# Fitting a minibinder to a mixed surface on a bacterial monooxygenase

How does one small protein complement a surface that sets opposite charges side by side, with greasy side chains close at hand? That is the problem posed by this site on an antibiotic biosynthesis monooxygenase from Gammaproteobacteria. Polar groups need partners to replace the water they shed, while hydrocarbon needs a snug cover. Every structure and binding outcome here comes from computer prediction, with nothing measured at the bench.

Target sequence: MAVHVLLESKIKSGQADQAIAFIQQNLDNVRSFDGCSQVKVLFDEPKQTMLFDEIWNSPDHHQRYIESISKSGVMATLVGFLEAPPTVSYLYPSAL

Starting binder, 94 residues: MREEELLRKLYLFLLTMVAFEPVRKSLNKKEAKAIEKAEETPLEDIEKMDPEDLRILMKFAKRVVKEYGTRSKGLGLTEEDFKEIEKVIEELSQ

Computed backbone of the complex, before any changes:
Amino acid sequence: MAVHVLLESKIKSGQADQAIAFIQQNLDNVRSFDGCSQVKVLFDEPKQTMLFDEIWNSPDHHQRYIESISKSGVMATLVGFLEAPPTVSYLYPSAL
Amino acid sequence: MREEELLRKLYLFLLTMVAFEPVRKSLNKKEAKAIEKAEETPLEDIEKMDPEDLRILMKFAKRVVKEYGTRSKGLGLTEEDFKEIEKVIEELSQ
């Protein structure tokens, strides 16, 4: 069952350009990961709030991606640009 | 199934939170060893970890939730989840 995964975070003051450069280097990895069908990266106007808008085949597929980047050091690098770890929400399409 | 789901939530919560430097620096020796074991454990094998290590990880996760509050909501760990996780670990200890 497909799941929408929203990751919201706040970027440390003055680090938006560095965070974006890092994300650009890693987008192909997440978009090609087993079970990923969409990754969009959204910012508010000052680029302080960042949102990853993702679609995965299941929560398990996303969880395996999180495990992979946690163990490879990618998560630690990403979080280094942030004020706190991202907030993660799993959302499912409705009949609306 | 429910028990596996809870332990996987704890596991992913911990891996995510220790990527945050202030959390990593707050680890004591027992917590650091348990985290290292979790980092070496595949996601599908989390329930096979030593129950004493799981208990250390759960207590650490509770401390982190109190210090960082709402960050855990996205990973699905609630106060009710911690109560259920305590029961799961107690059962695994027997």
């Amino acid at each position: 069952m497909a799941v929408h995964v929203l990751l919201e975070s706040k970027i440390k003051s003055g680090q938006a350009d560095q965070a974006i450069a890092f994300i650009q280097q890693n987008l192909d990895n997440v978009r090609s990961f087993d079970g990923c069908s969409q990754v969009k990266v959204l910012f508010d106007e000052p680029k302080q709030t960042m949102l990853f808008d993702e679609i995965w085949n299941s929560p398990d597929h996303h969880q395996r991606y999180i495990e992979s980047i946690s163990k490879s050091g990618v998560m630690a690098t990403l979080v280094g640009f942030l004020e706190a770890p991202p907030t993660v929400s799993y959302l499912y399409p409705s009949a609306l | 199934m429910r028990e596996e789901e809870l332990l996987r939530k704890l596991y992913l919560f911990l891996l995510t939170m220790v990527a945050f430097e202030p959390v990593r620096k707050s680890l004591n020796k027992k917590e650091a060893k348990a985290i290292e074991k979790a980092e070496e454990t595949p996601l599908e094998d989390i329930e096979k970890m030593d129950p004493e290590d799981l208990r250390i990880l759960m207590k650490f996760a509770k401390r982190v939730v109190k210090e960082y509050g709402t960050r855990s909501k996205g990973l699905g760990l609630t106060e009710e989840d911690f109560k259920e996780i305590e029961k799961v670990i107690e059962e695994l200890s027997q």

On the target, Asp60, Arg64, Glu67 and Lys71 line a helical stretch, with a less polar region running from Met75 to Pro85 and a strand carrying Val88 and Tyr90. The binder meets these with its first helix and several loops. Each candidate is made from, and compared with, the incumbent, meaning the best design so far.

## The binder's first helix and surrounding loops

The first candidate puts leucine in place of binder Tyr11 and arginine in place of Leu15, for a large predicted loss. In the incumbent, Tyr11 hydrogen-bonds to target Glu67 and Lys71, while Leu15 rests against target Ser70. Leucine cannot make those hydrogen bonds, and arginine brings a charge near target Lys71. Either could matter, but the candidate has no reliable placement on the target to inspect.

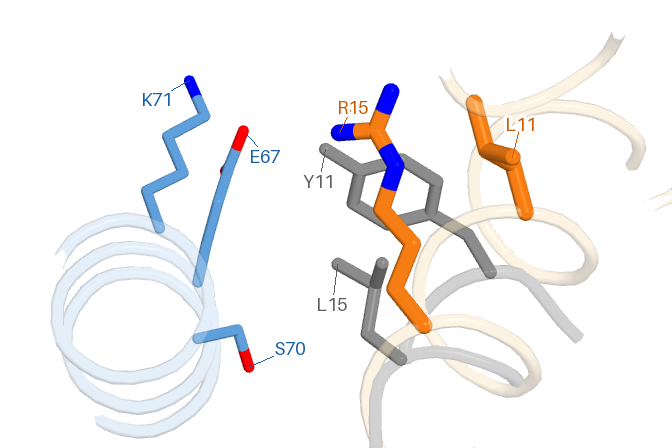
Leucine in place of binder Tyr11 and arginine in place of Leu15 near target Glu67, Ser70 and Lys71, with old side chains gray, new ones orange and target residues blue. Each close-up shows one of several predicted models, with close polar atoms joined by dashes; the discussion ignores those that don't recur across predictions.

Glycine in place of binder Lys73 is computed to be favorable. This loop lysine only grazes target Val88, and the glycine only grazes target Pro86. Elsewhere, binder Leu75 gains packing against target Tyr90, while binder Glu39 loses a backbone hydrogen bond to target Lys71 and binder Leu43 leaves target Gln63. Glycine permits backbone angles that other residues resist, so it may let the loop settle differently. This candidate becomes the incumbent, and Gly73 is carried forward.

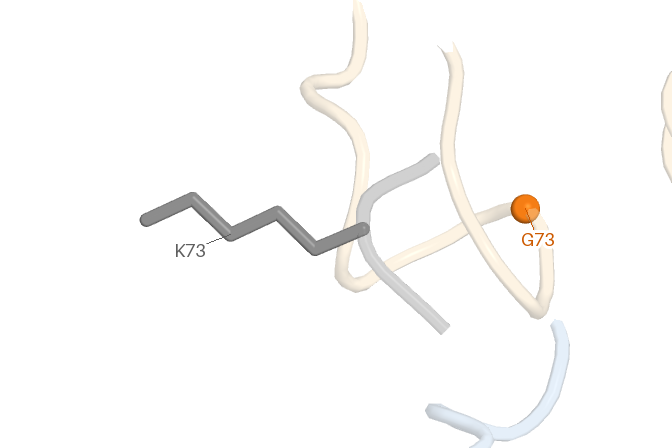
Glycine in place of binder Lys73, with the old binder superimposed on the new pose and no target residue near enough to draw.

With alanine in place of binder Phe20 and arginine in place of Glu44, the prediction is strongly unfavorable. The phenylalanine, just past the first helix, covers target Glu83, Ala84 and Pro85; alanine keeps only Pro85. Arg44 gives up the salt bridge that Glu44 makes with target Arg64. Binder Tyr11 also loses its hold on target Glu67, and a new salt bridge from binder Arg71 to target Glu8 does not make up the difference. Both substitutions remove contacts, so neither can be singled out.

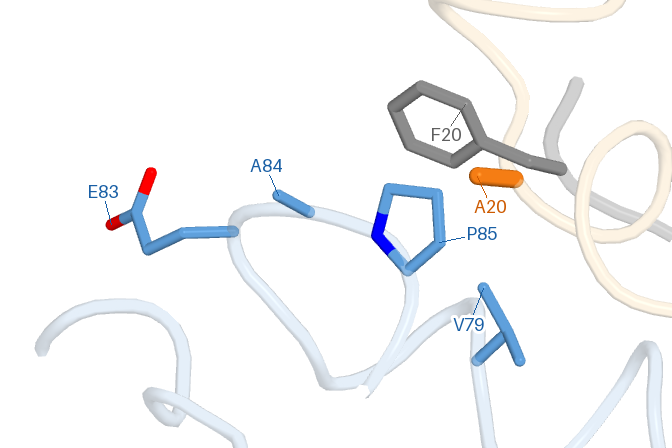
Alanine in place of binder Phe20, beside target Val79, Glu83, Ala84 and Pro85.

Lysine in place of binder Leu12 brings a large predicted loss on its own. From the first helix, the leucine packs against target Gln63 and Glu67, whereas the lysine candidate finds no dependable pose. A positive charge near Glu67 might look attractive, but polar side chains also have hydrocarbon stems. Leucine probably fits against those, in a spot where lysine's charge would be costly to bury.

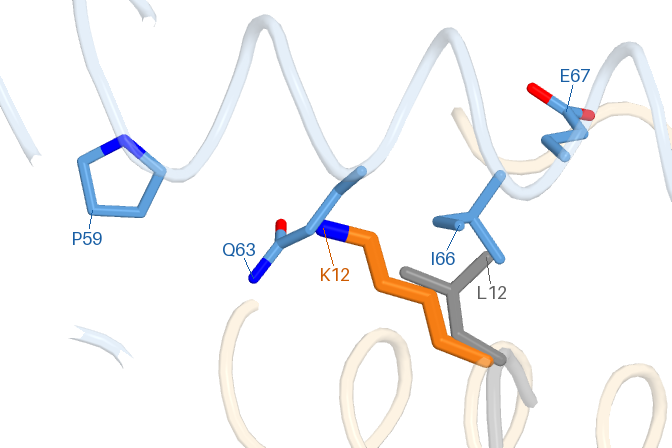
Lysine in place of binder Leu12, with the variant overlaid on the earlier design's pose near target Pro59, Gln63, Ile66 and Glu67.

## Around the target's Asp60, Tyr90 and Pro85

Valine in place of binder Leu75 leaves predicted binding about level. The shorter loop side chain trades packing on target Tyr90 for packing on target Ile66, exchanging one nonpolar neighbor for another. The salt bridge between binder Arg8 and target Asp60 also drops out, without an evident penalty here. The incumbent stays.

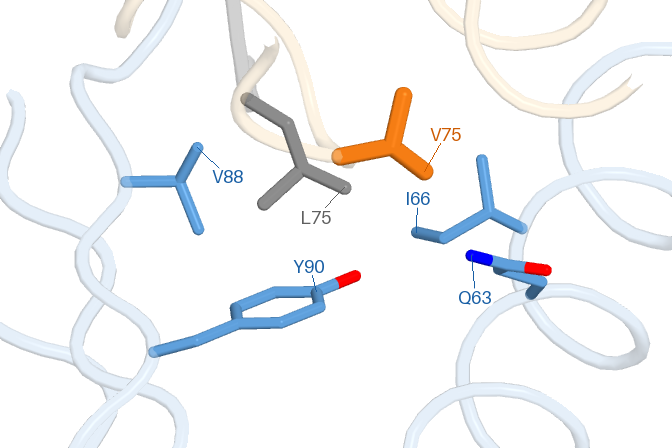
Valine in place of binder Leu75, among target Gln63, Ile66, Val88 and Tyr90.

Glutamine in place of binder Arg8 is computed to be unfavorable. The arginine, on the first helix, pairs with target Asp60 despite lying near the like charge of target Arg64. Neutral glutamine makes no lasting contact. This suggests that the attraction outweighs the repulsion, although the valine candidate cautions against treating this bridge as indispensable.

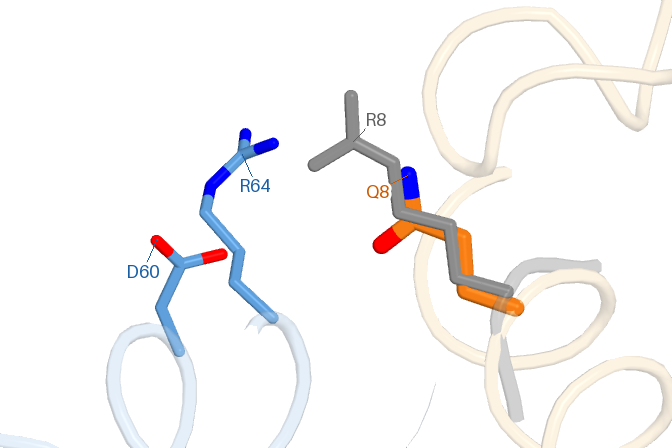
Glutamine in place of binder Arg8, near target Asp60 and Arg64.

Combining glycine in place of binder Ala19 with phenylalanine in place of Leu75 makes little predicted difference. Ala19, in the first helix, nestles against target Met75 and Ala76, while glycine merely brushes target Ala76 and Val79. Phe75 likewise sits only loosely by target Ile66 and Tyr90. New contacts may compensate: binder Leu12 reaches target Ile66, and binder Glu39 and Leu43 recover their earlier partners. Neither substitution is kept.

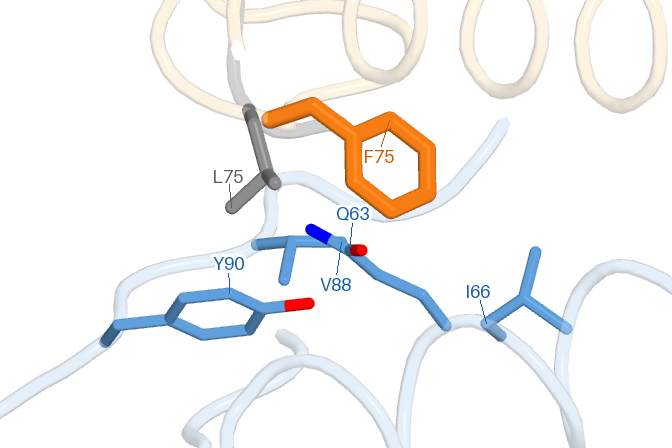
Phenylalanine in place of binder Leu75, with target Gln63, Ile66, Val88 and Tyr90.

Leucine in place of binder Ala38 is also computed to be neutral. This alanine, in the third helix, scarcely reaches target Lys71, and the larger leucine finds no steady partner. Binder Leu12 picks up target Ile66, but the added bulk at position 38 appears to have nothing to cover.

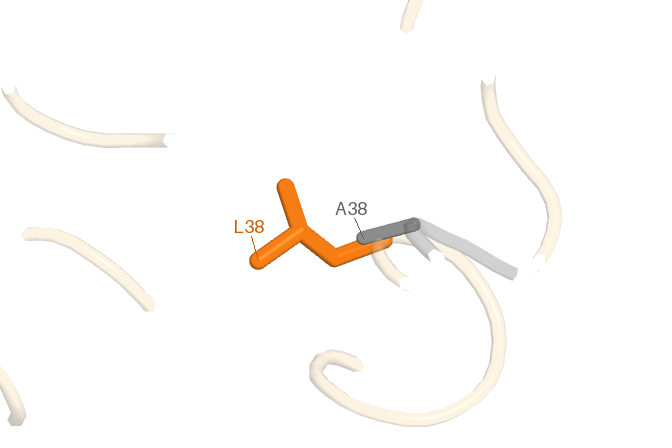
Leucine in place of binder Ala38, with no target residue within drawing range.

A predicted loss follows glutamate in place of binder Phe20 together with serine in place of Pro42. Glu20 packs on target Val79 and Pro85 but lacks the ring's contacts with target Glu83 and Ala84, and an acid seems a poor match for this largely nonpolar patch. Ser42, like the proline, only skims target Glu67 and Lys71. Binder Leu43 gains packing on target Gln63 and Arg64 as binder Leu75 leaves target Tyr90. Position 20 is the likelier cause, though it is not isolated.

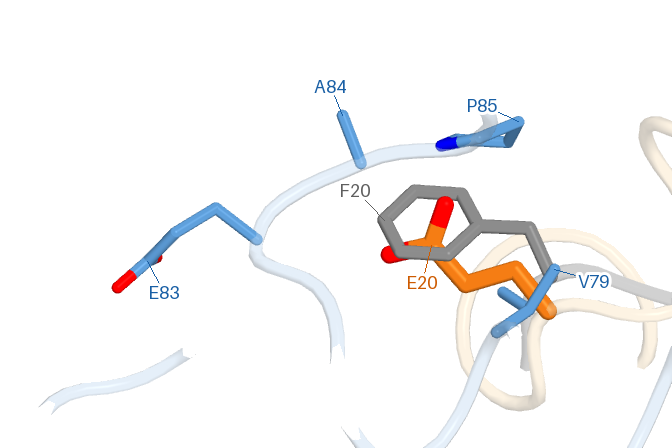
Glutamate in place of binder Phe20, next to target Val79, Glu83, Ala84 and Pro85.

Reversing a charge, with glutamate in place of binder Arg8, is computed to be unfavorable. The bridge to target Asp60 disappears, and the glutamate forms none with target Arg64 in return. Binder Leu75 also slips off target Tyr90. As with glutamine, the simplest reading is that arginine has the reach and charge to engage Asp60 and its replacement does not.

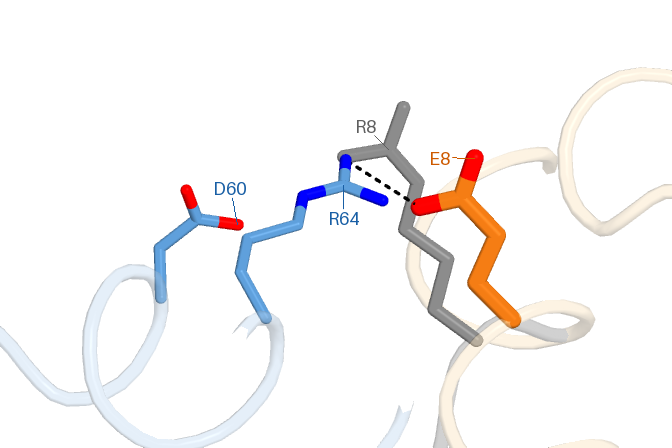
Glutamate in place of binder Arg8, alongside target Asp60 and Arg64.

## Near the target's Thr87 and Met75

Glutamine in place of binder Arg71, paired with glycine in place of Ser72, gives a predicted loss. Arg71 lies against target Thr87, whereas glutamine only brushes the target's Pro85 to Thr87 stretch. Position 72 has just a glancing contact there before and after. Lost packing could explain the result, as could excess flexibility from a glycine next to Gly73 and Gly74.

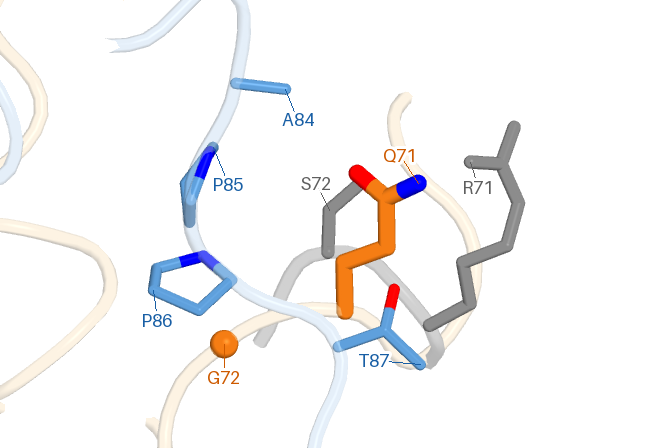
Glutamine in place of binder Arg71 and glycine in place of Ser72, by target Ala84, Pro85, Pro86 and Thr87.

The candidate with tyrosine in place of binder Ala19 and glutamine in place of Leu75 is computed to be unfavorable. Tyrosine keeps the packing on target Met75 and Ala76 and adds packing on target Ser70, with a hydrogen bond to its backbone. Binder Leu12 gains target Ile66, while Gln75 loosens from target Tyr90 and lightly touches target Gln63. The contacts do not clearly explain the loss, a reminder that a busier interface need not be a better one.

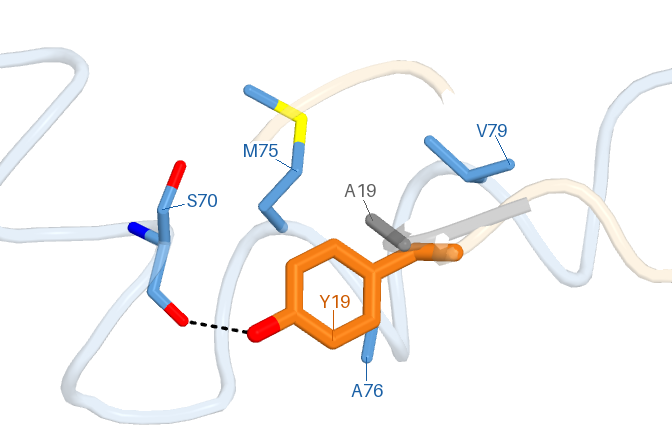
Tyrosine in place of binder Ala19, against target Ser70, Met75, Ala76 and Val79.

## The target's charged helix and the binder's periphery

Aspartate in place of binder Pro42 and glycine in place of Leu57 together yield a predicted gain. Where the loop proline hardly meets target Glu67 and Lys71, aspartate forms a salt bridge with Lys71, at the price of sitting near the like-charged Glu67. Position 57, in the fourth helix, has no steady target contact either way. The new bridge is the natural explanation, but an indirect effect of Gly57 cannot be excluded. Both substitutions join Gly73 in the new incumbent.

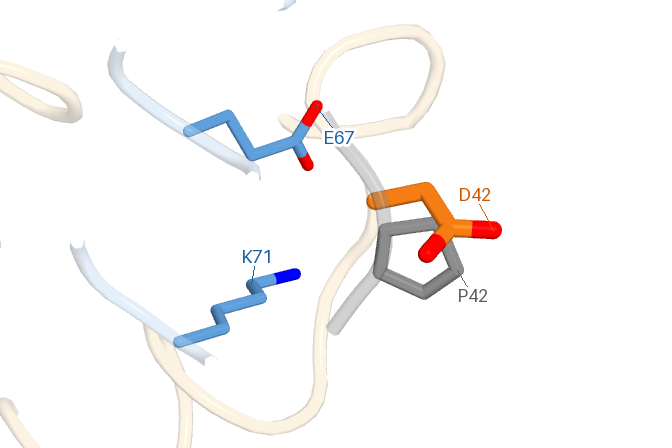
Aspartate in place of binder Pro42, near target Glu67 and Lys71.

Phenylalanine in place of binder Arg8, with lysine in place of Ala38, is computed to be strongly unfavorable. The ring gives up the salt bridge to target Asp60 for a faint touch on target Gln63. Lys38 loses the alanine's marginal contact with target Lys71 and finds no other. The result agrees with the earlier Arg8 replacements, though Lys38 may contribute to its size.

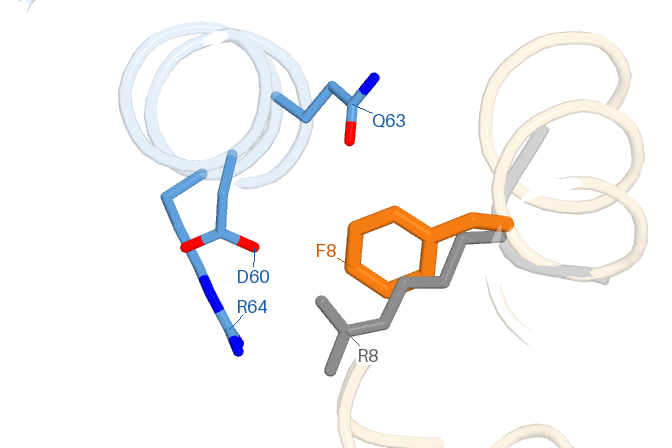
Phenylalanine in place of binder Arg8, with target Asp60, Gln63 and Arg64.

Alanine in place of binder Ser93 leaves the prediction essentially unchanged. Neither residue makes steady contact with the target from this position in the fifth helix, so removing the hydroxyl alters little at the interface.

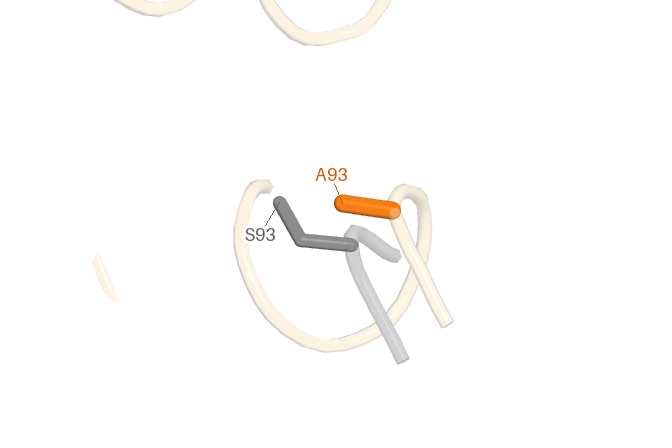
Alanine in place of binder Ser93, with no target residue close enough to show.

## Between the target's Ile66 and Tyr90

Glutamate in place of binder Leu75 produces no clear predicted gain or loss. In the current incumbent, the leucine packs on target Ile66 and Val88; glutamate leans on target Tyr90 instead. Tolerance of a charge suggests a partly exposed position where the carboxylate can stay in water.

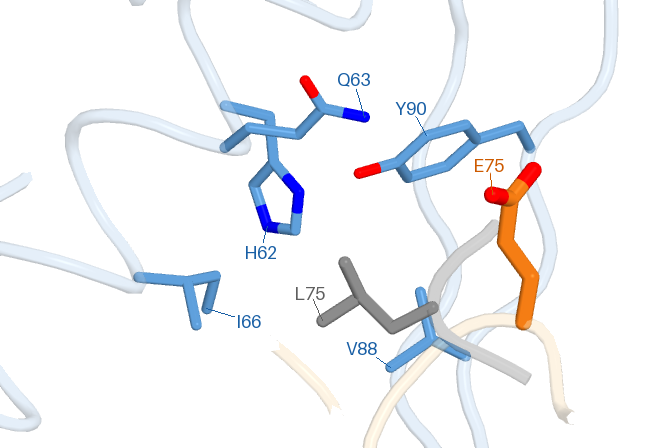
Glutamate in place of binder Leu75, among target His62, Gln63, Ile66, Val88 and Tyr90.

Phenylalanine in place of binder Leu75, this time alone, is computed to be about neutral. The ring keeps target Ile66 and releases target Val88, which gains a backbone-to-backbone hydrogen bond with binder Arg71. The loop seems able to accommodate quite different side chains here, and Leu75 stays.

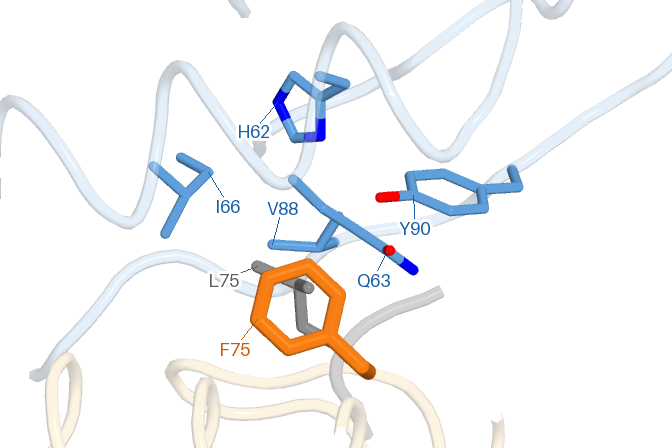
Phenylalanine in place of binder Leu75, beside target His62, Gln63, Ile66, Val88 and Tyr90.

## Around the target's Glu67, Lys71 and Ala76

Phenylalanine in place of binder Tyr11 plus alanine in place of Leu43 results in a large predicted loss. Phe11 still packs on target Glu67 but has no hydroxyl for the hydrogen bonds to Glu67 and target Lys71. Ala43 preserves its loop's backbone hydrogen bond to Glu67. Meanwhile, binder Glu44 loses its bridge to target Arg64, and binder Leu75 leaves target Val88. The missing hydroxyl is a plausible cause, but so is weaker support for the loop once Leu43 is trimmed.

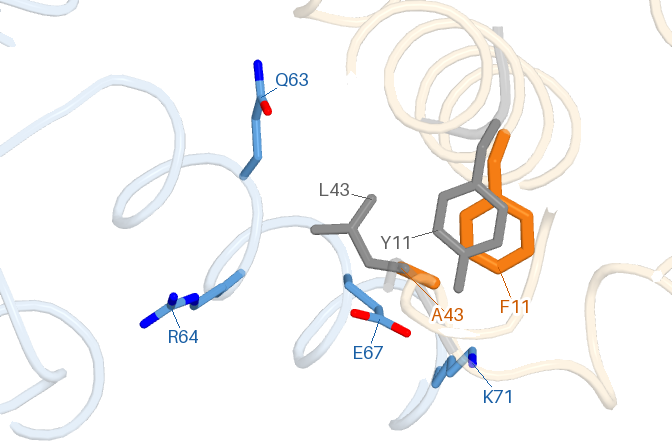
Phenylalanine in place of binder Tyr11 and alanine in place of Leu43, near target Gln63, Arg64, Glu67 and Lys71.

Glycine in place of binder Ala19 and proline in place of Asp42 are together computed to be unfavorable. Glycine again exchanges packing on target Met75 and Ala76 for light contact, and proline removes the salt bridge to target Lys71. Binder Gly74 gains a backbone hydrogen bond with target Pro86, without rescuing the candidate. Since Gly19 was tolerated in an earlier pairing and Gly57 remains present, the evidence points toward Asp42 as useful, though no candidate tests it alone.

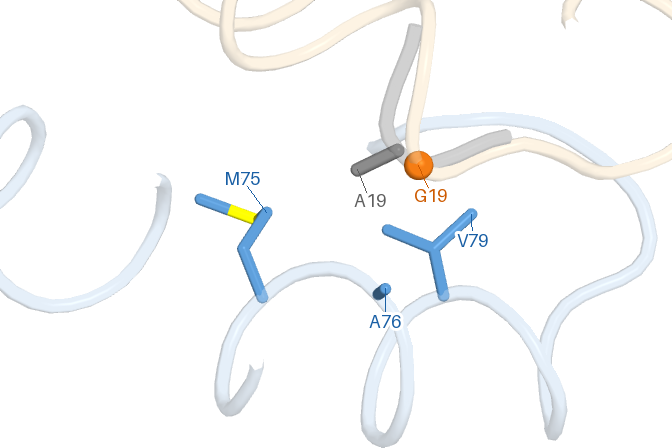
Glycine in place of binder Ala19, facing target Met75, Ala76 and Val79.

## The whole interface

The best design carries aspartate in place of Pro42, glycine in place of Leu57 and glycine in place of Lys73. It shows a large predicted gain over the start, and its interface is modelled with confidence.

Final binder: MREEELLRKLYLFLLTMVAFEPVRKSLNKKEAKAIEKAEETDLEDIEKMDPEDLRIGMKFAKRVVKEYGTRSGGLGLTEEDFKEIEKVIEELSQ

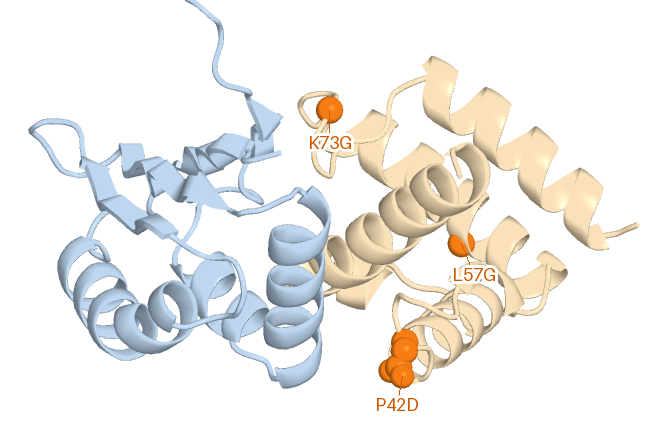
The final complex, with the target pale blue, the binder pale orange and side chains that differ from the start shown as orange spheres.

Along the target's charged helix, the predictions favor a nonpolar leucine at binder position 12 against target Gln63 and Glu67, and an arginine at position 8 facing target Asp60. Both preferences rest on single substitutions. Paired substitutions also support binder Tyr11, whose hydroxyl engages target Glu67 and Lys71, and acids at binder positions 42 and 44 opposite target Lys71 and Arg64. Binder Leu15 and Leu43 are best retained, although their separate contributions are unknown.

On the less polar side, the predictions favor a broad hydrophobic ring at binder position 20 over target Val79, Ala84 and Pro85, and glycine at position 73 in the loop beside the target's strand. Binder Ala19 on target Met75 and Ala76, and binder Arg71 on target Thr87, complete the fit on less certain evidence. Binder position 75 accepts varied side chains, and positions 38 and 93 show no predicted benefit from the replacements tried.

The predictions weigh most directly against lysine at binder position 12 and against neutralizing or reversing the charge at position 8. With the caution that paired substitutions require, they also discourage removing the hydroxyl of Tyr11, shrinking or charging Phe20, and giving up the acids that meet the target's basic side chains.